User: The target is DNA polymerase III subunit beta from Bacillus, possibly just one domain of it: MKFTINRTLFIEKLEKASATVDLKNPMPALQGVLLDCNQQGMILMGSDGTETVTLVTRFNVNSGDCNEPGKVLFAAAPVLKTIKKFKSEFIGLEHKNNELKNEYCY
The starting design is a 74-residue minibinder: SGGFSRKLILFVKPRDLAASFARVLEILQNAPSGMWEVRVAPRRDPRGRLEYAITVYYAAENEDVIDRVERAMS

This is the structural model for those sequences.
Amino acid sequence: MKFTINRTLFIEKLEKASATVDLKNPMPALQGVLLDCNQQGMILMGSDGTETVTLVTRFNVNSGDCNEPGKVLFAAAPVLKTIKKFKSEFIGLEHKNNELKNEYCY
Amino acid sequence: SGGFSRKLILFVKPRDLAASFARVLEILQNAPSGMWEVRVAPRRDPRGRLEYAITVYYAAENEDVIDRVERAMS
Repeated sequence: MKFTINRTLFIEKLEKASATVDLKNPMPALQGVLLDCNQQGMILMGSDGTETVTLVTRFNVNSGDCNEPGKVLFAAAPVLKTIKKFKSEFIGLEHKNNELKNEYCY
Repeated sequence: SGGFSRKLILFVKPRDLAASFARVLEILQNAPSGMWEVRVAPRRDPRGRLEYAITVYYAAENEDVIDRVERAMS
């Protein structure tokens, strides 16, 4: 999975999705945020096991683009910490080896 | 909720939740534009039976997509 997205938009959506996640949950799958990316857009999903929040964002020239579709469950905090340090309008993200990494800024 | 002016609430039985949620997401993902927030939460109906509320938050310009969701779920 590999995509480009507006940095401030992604921070906003990721923060909202991650706010539903309970980091103390004994089930590891409920400690992360699910990201599903395809050519049409991006879905972010967070859950505490009872309530679920799903954020649907359509890709366009202002929001982003999908290079390689896919799904990843990841910890939001390390990604947010990294992408908040940049000043770029857009970021590129890639999932490799069960990690969602920032590969470039533009 | 933040930045959306309207919402649609669908109440579904537990056995229909997975299919109903998948259908809602399919319609929203295939819409020509828009950003959507969908919340799923348990609730009790007036007789105390377990149901789920699927809430779709949307901007007013996307009412036609929401009309499609309502028709598909009726």
How does it sit on the target?

Advisor: All structures and binding outcomes here are computed, not measured. The binder's second strand pairs with a target strand, with Trp36, Val38 and Val40 making backbone hydrogen bonds to target Val56, Thr54 and Thr52. Binder Glu37 forms a salt bridge with target Lys16. The binder's first helix rests on target Ile43, Met45 and Thr54, and the following loop reaches target Thr57 and Arg58.

User: Which binds more tightly, the p.Glu37Ser variant or the starting design?

Advisor: The starting design, by a wide predicted margin. Binder Glu37 pairs with target Lys16 and lies against target Leu55. Serine is short and uncharged, so it probably gives up both interactions, though the variant has no reliable pose to inspect.

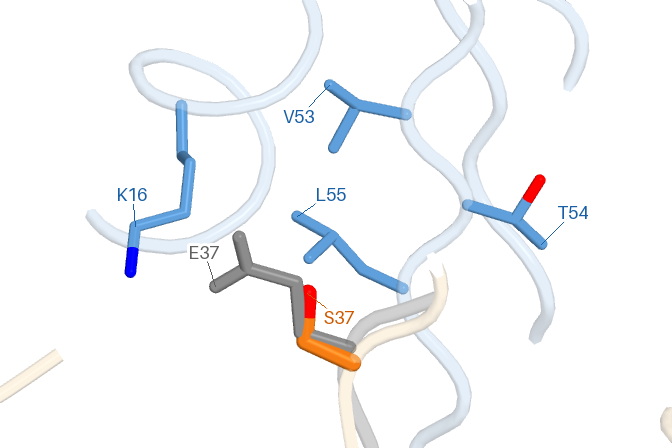
The p.Glu37Ser variant on the earlier pose, with the old side chain gray, the new one orange, and target Lys16, Val53, Thr54 and Leu55 blue. Each close-up shows one of several predicted models, with close polar atoms joined by dashes; the text follows the consensus of the predictions, so the two can differ.

User: Would switching to p.Phe21Leu + p.Ala41His improve our hit?

Advisor: No, it is a large predicted setback. Binder Phe21 normally rests on target Met45 and Thr54, and binder Ala41 on target Glu51. Leucine may cover less surface, or histidine may crowd the strand, but the variant's placement is uncertain and neither mutation is tested alone.

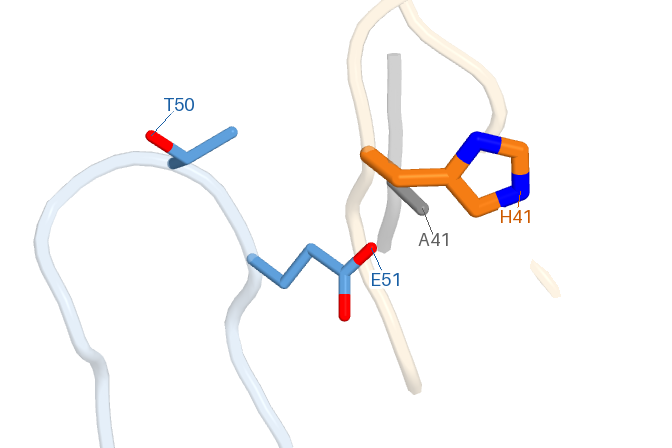
The p.Ala41His mutation beside target Thr50 and Glu51.

User: Following p.Glu37Gln, how does the binder compare with the best design so far?

Advisor: It is predicted to bind far worse, with no dependable pose. Glutamine keeps glutamate's size but drops its charge, which suggests that the attraction to target Lys16 matters.

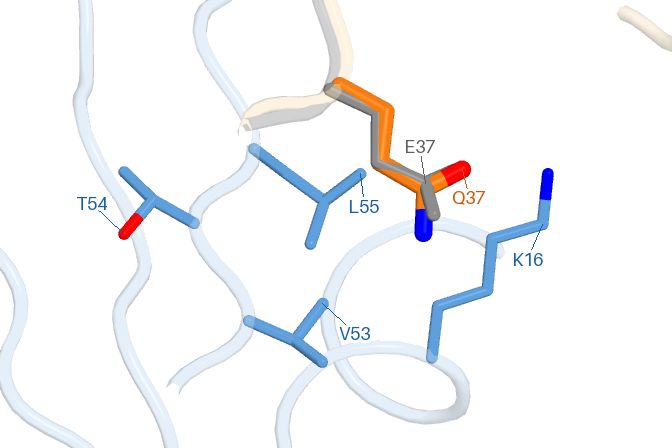
The p.Glu37Gln mutation with target Lys16, Val53, Thr54 and Leu55.

User: Evaluate the effect of p.Ala31Tyr + p.Val38Arg on affinity.

Advisor: Predicted affinity decreases sharply. Binder Ala31 and Val38 use their backbones to bond with target Arg58 and Thr54, respectively. Much larger side chains could hinder that close approach, but no trustworthy pose emerges to show which is responsible.

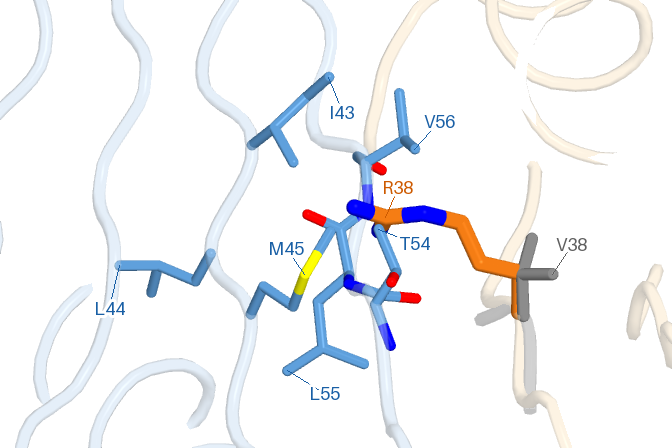
The p.Val38Arg mutation overlaid on the earlier pose, with target Ile43, Leu44, Met45, Thr54, Leu55 and Val56.

User: Which direction does affinity move with p.Glu37Asp?

Advisor: Steeply downward in the prediction, and the binder cannot be placed with confidence. Aspartate keeps the charge but is one carbon shorter. Together with the serine and glutamine results, this implies that pairing with target Lys16 takes both charge and reach.

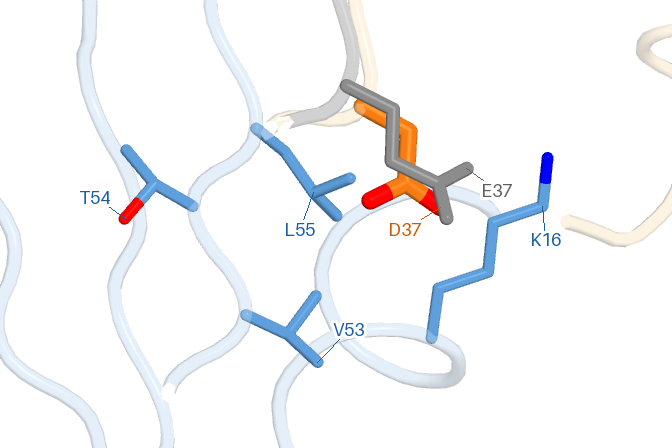
The p.Glu37Asp mutation with target Lys16, Val53, Thr54 and Leu55.

User: True or false: p.Gln29Arg would favor binding.

Advisor: True, as modelled, and this variant becomes the best design so far. On the binder's helix, Gln29 leans on target Ile43. Arginine keeps that contact and adds a salt bridge to target Asp36 and a hydrogen bond to its backbone. A long stem with a positive tip seems to suit this hydrophobic spot beside an acid. Elsewhere, binder Gly34 gains a backbone bond to target Arg58, while binder Phe21 leaves target Thr54.

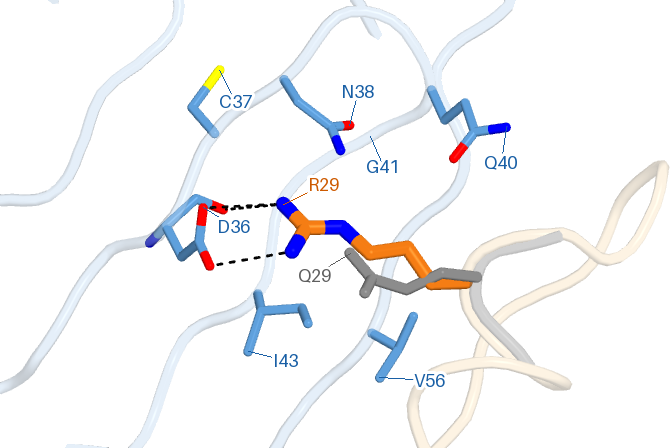
The p.Gln29Arg mutation with target Asp36, Cys37, Asn38, Gln40, Gly41, Ile43 and Val56.

User: Compare p.Trp36Tyr + p.Val40Thr with the best design so far: which binds more tightly?

Advisor: The new variant is predicted to, so both mutations carry forward alongside Arg29. Binder Tyr36 keeps tryptophan's backbone bond and packing with target Val56. Binder Thr40 resembles valine in shape and retains the backbone pairing with target Thr52, while its hydroxyl adds a hydrogen bond to that residue. That bond may help, but its effect cannot be separated from the ring change.

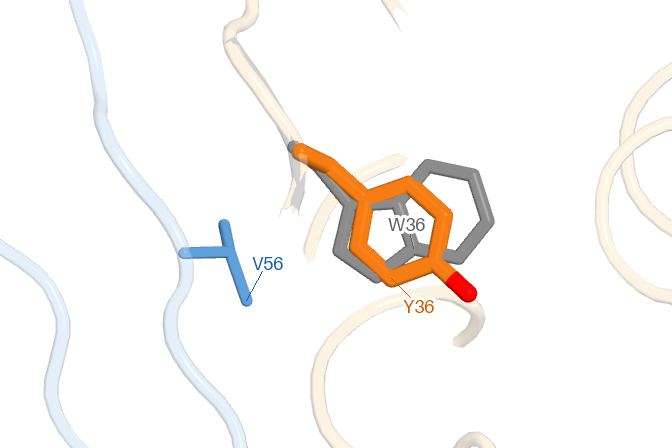
The p.Trp36Tyr mutation beside target Val56.

User: Would adopting p.Met35Arg improve the binder?

Advisor: No, the computed result is a major setback. In the binder's loop, Met35 lies against target Thr57, whereas arginine contacts target Leu9 instead. Losing the Thr57 contact may hurt, as may bringing a positive charge near target Lys13.

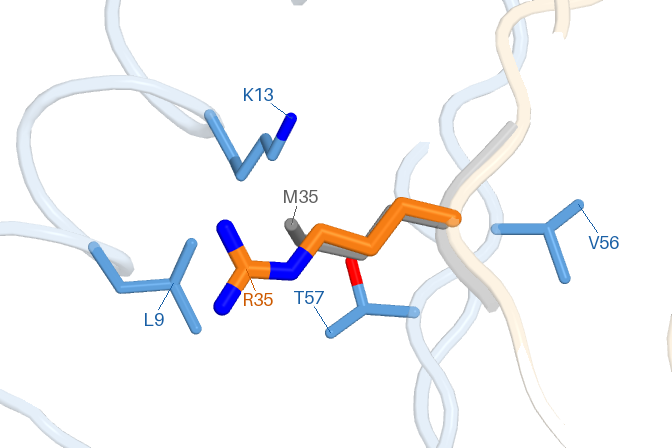
The p.Met35Arg mutation with target Leu9, Lys13, Val56 and Thr57.

User: How does binding compare after p.Ser1Glu + p.Ala31Trp?

Advisor: It is predicted to be worse than in the best design so far. Binder residue 1 only grazes target Lys16 either way. Binder Trp31 loses alanine's backbone bond to target Arg58, and binder Arg29 and Gly34 lose theirs too. New contacts, from binder Pro32 to target Arg58 and binder Arg29 to target Asn38, apparently fail to compensate. A disturbed loop is plausible, though neither mutation is isolated.

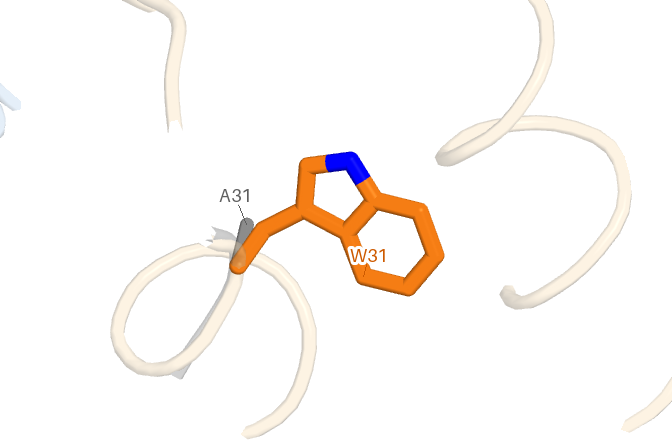
The p.Ala31Trp mutation, with no target residue near enough to draw.

User: What is the effect of p.Glu37Arg + p.Thr40Ile on affinity?

Advisor: Modelled affinity falls greatly, and no credible pose remains. Arginine replaces the partner of target Lys16 with a like charge, while isoleucine removes the hydroxyl that bonds to target Thr52. Either could contribute.

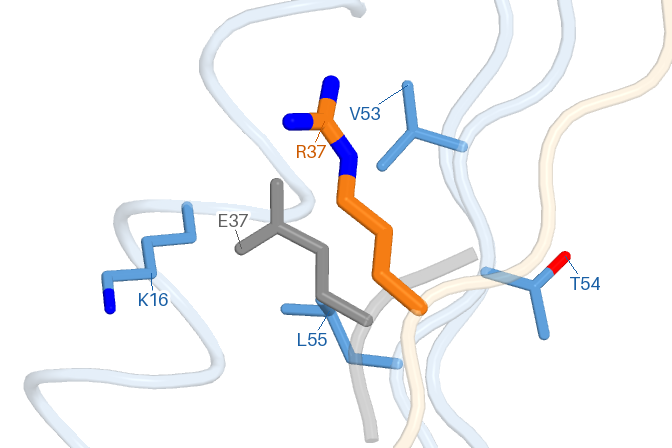
The p.Glu37Arg mutation with target Lys16, Val53, Thr54 and Leu55.

User: Which way does affinity go with p.Arg29His + p.Ala31Trp?

Advisor: Far downward, by prediction. Binder His29 touches target Asp36, Cys37, Met42 and Ile43 and hydrogen-bonds to target Asn38, but lacks arginine's salt bridge. Binder Trp31 keeps the backbone bond to target Arg58 this time, and binder Leu28 gains one. However, binder Gly34 and Asn30 lose their bonds to target Arg58 and Gln40. The added contacts may be a poor trade for the charge pair, although tryptophan could share the blame.

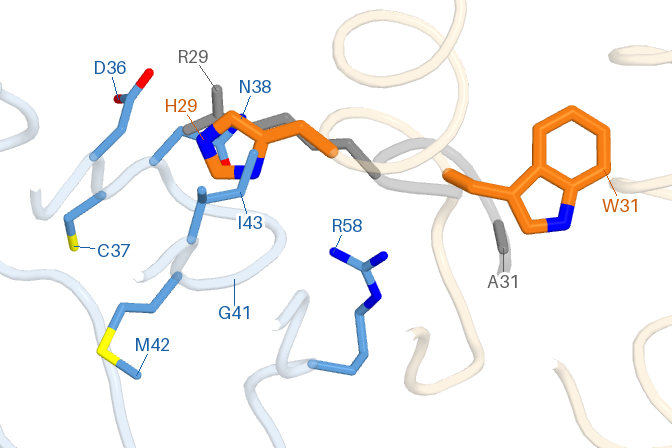
The p.Arg29His + p.Ala31Trp variant with target Asp36, Cys37, Asn38, Gly41, Met42, Ile43 and Arg58.

User: True or false: p.Tyr36Phe + p.Glu37Arg would favor binding.

Advisor: False; it is expected to disfavor binding strongly. The pose is unresolved, but phenylalanine retains a ring that could sit on target Val56. Losing the salt bridge to target Lys16 is the likelier cause, given the single mutations at binder position 37.

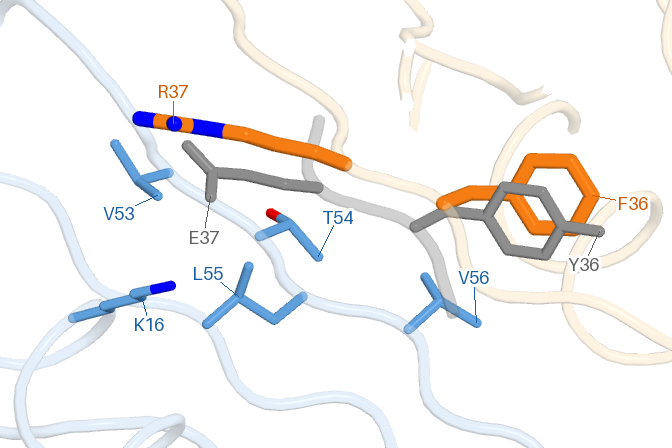
The p.Tyr36Phe + p.Glu37Arg variant with target Lys16, Val53, Thr54, Leu55 and Val56.

User: Which binds more tightly, p.Arg29Met + p.Tyr36Thr or the best design so far?

Advisor: The best design so far, with a large predicted lead. Methionine cannot form a salt bridge with target Asp36, and threonine offers target Val56 less surface than a ring does. Both explanations are inferences, since the variant has no convincing placement.

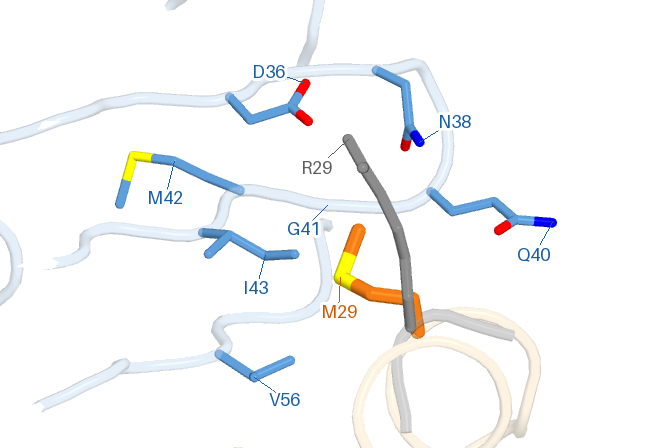
The p.Arg29Met mutation with target Asp36, Asn38, Gln40, Gly41, Met42, Ile43 and Val56.

User: Would moving to p.Val38Asn be an improvement?

Advisor: No, it is a severe setback in the prediction, leaving the pose in doubt. Binder Val38 pairs with target Thr54 through its backbone, which asparagine could also do, so the contacts do not explain this. Valine's greater preference for strands may keep that backbone aligned.

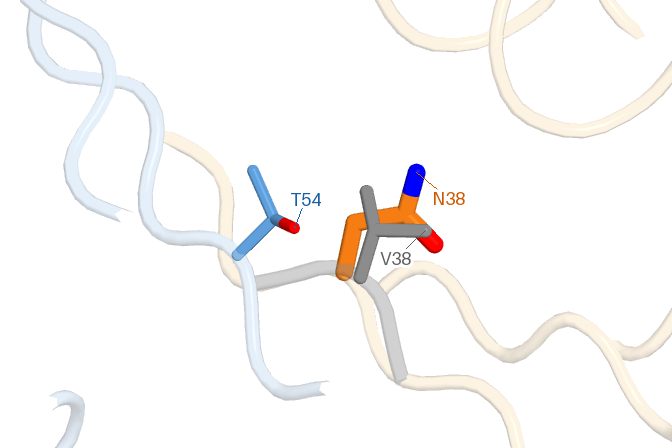
The p.Val38Asn mutation beside target Thr54.

User: Following p.Phe21His + p.Met35Asp, how does the binder compare?

Advisor: It is predicted to bind better, and both mutations are kept. Binder His21 rests on target Met45 as phenylalanine does. Binder Asp35 preserves the contact with target Thr57 and adds a hydrogen bond to the backbone of target Arg58. Binder Leu28 gains a bond to that arginine, Gly34 bonds to it differently, and Asn30 loses its bond to target Gln40. An acid may suit this positively charged area, consistent with arginine's poor showing at position 35, but neither mutation earns the credit alone.

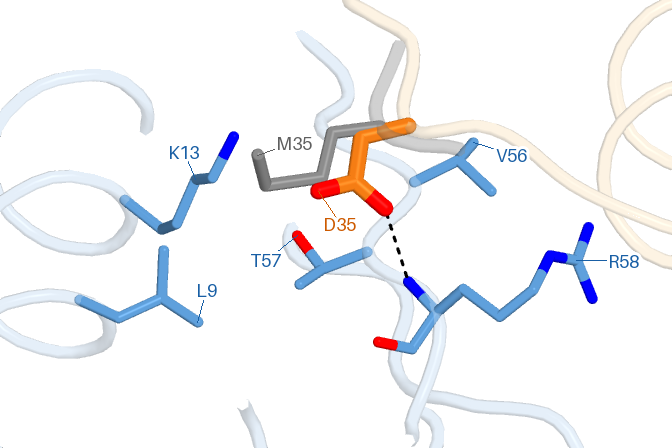
The p.Met35Asp mutation with target Leu9, Lys13, Val56, Thr57 and Arg58.

User: Evaluate what p.Gly34Glu does to affinity.

Advisor: Computed affinity decreases. Binder Gly34 makes a backbone hydrogen bond to target Arg58, whereas glutamate hardly reaches that residue, and binder Leu28 loses its bond there too. A new salt bridge between binder Asp35 and target Lys13 seems insufficient to compensate. Glycine's flexibility probably helps the loop fit around Arg58.

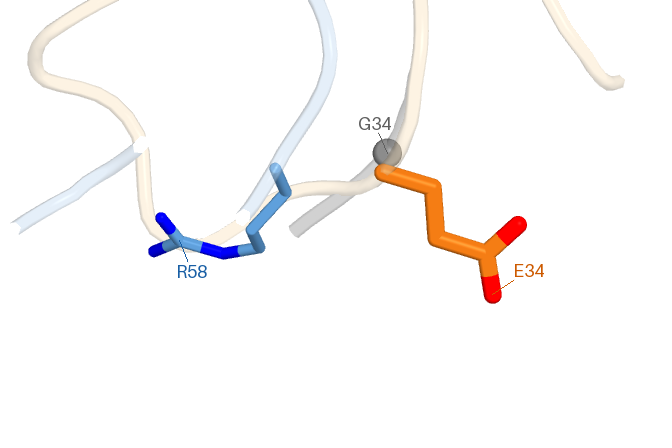
The p.Gly34Glu mutation beside target Arg58.

User: Which design is best overall?

Advisor: It carries p.Phe21His + p.Gln29Arg + p.Met35Asp + p.Trp36Tyr + p.Val40Thr. It is predicted to bind far better than the start, with a confidently modelled interface. Its sequence is: SGGFSRKLILFVKPRDLAASHARVLEILRNAPSGDYEVRTAPRRDPRGRLEYAITVYYAAENEDVIDRVERAMS

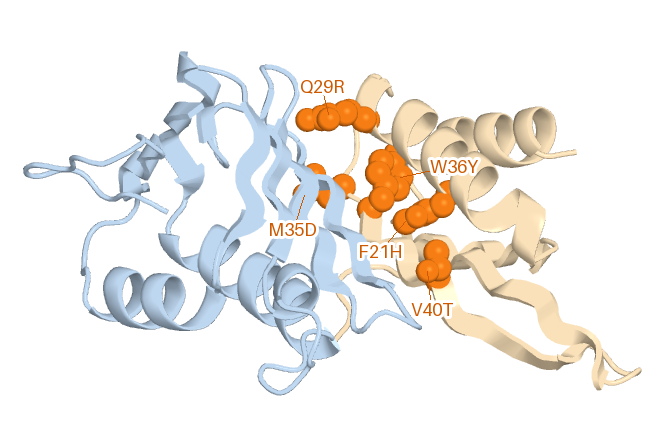
The final complex, with the target pale blue, the binder pale orange and side chains that differ from the start as orange spheres.

User: What does this target want from a binder?

Advisor: The predictions favor a binder strand paired with target Thr52, Thr54 and Val56, carrying an aromatic ring at 36, valine at 38 and threonine at 40. Binder position 37 calls for glutamate, whose charge and length suit target Lys16. On the binder's helix, they favor arginine at 29 for target Asp36 and Ile43, with a ring at 21 against target Met45. In the binder's loop, they favor small residues at 31 and 34 near target Arg58, and aspartate at 35, at least alongside His21.

They argue against shortening, neutralizing or reversing the charge of binder Glu37, and against arginine at 35, asparagine at 38 or glutamate at 34. Bulky rings at 31 and replacements for Arg29 also look unfavorable, though that evidence comes from paired mutations.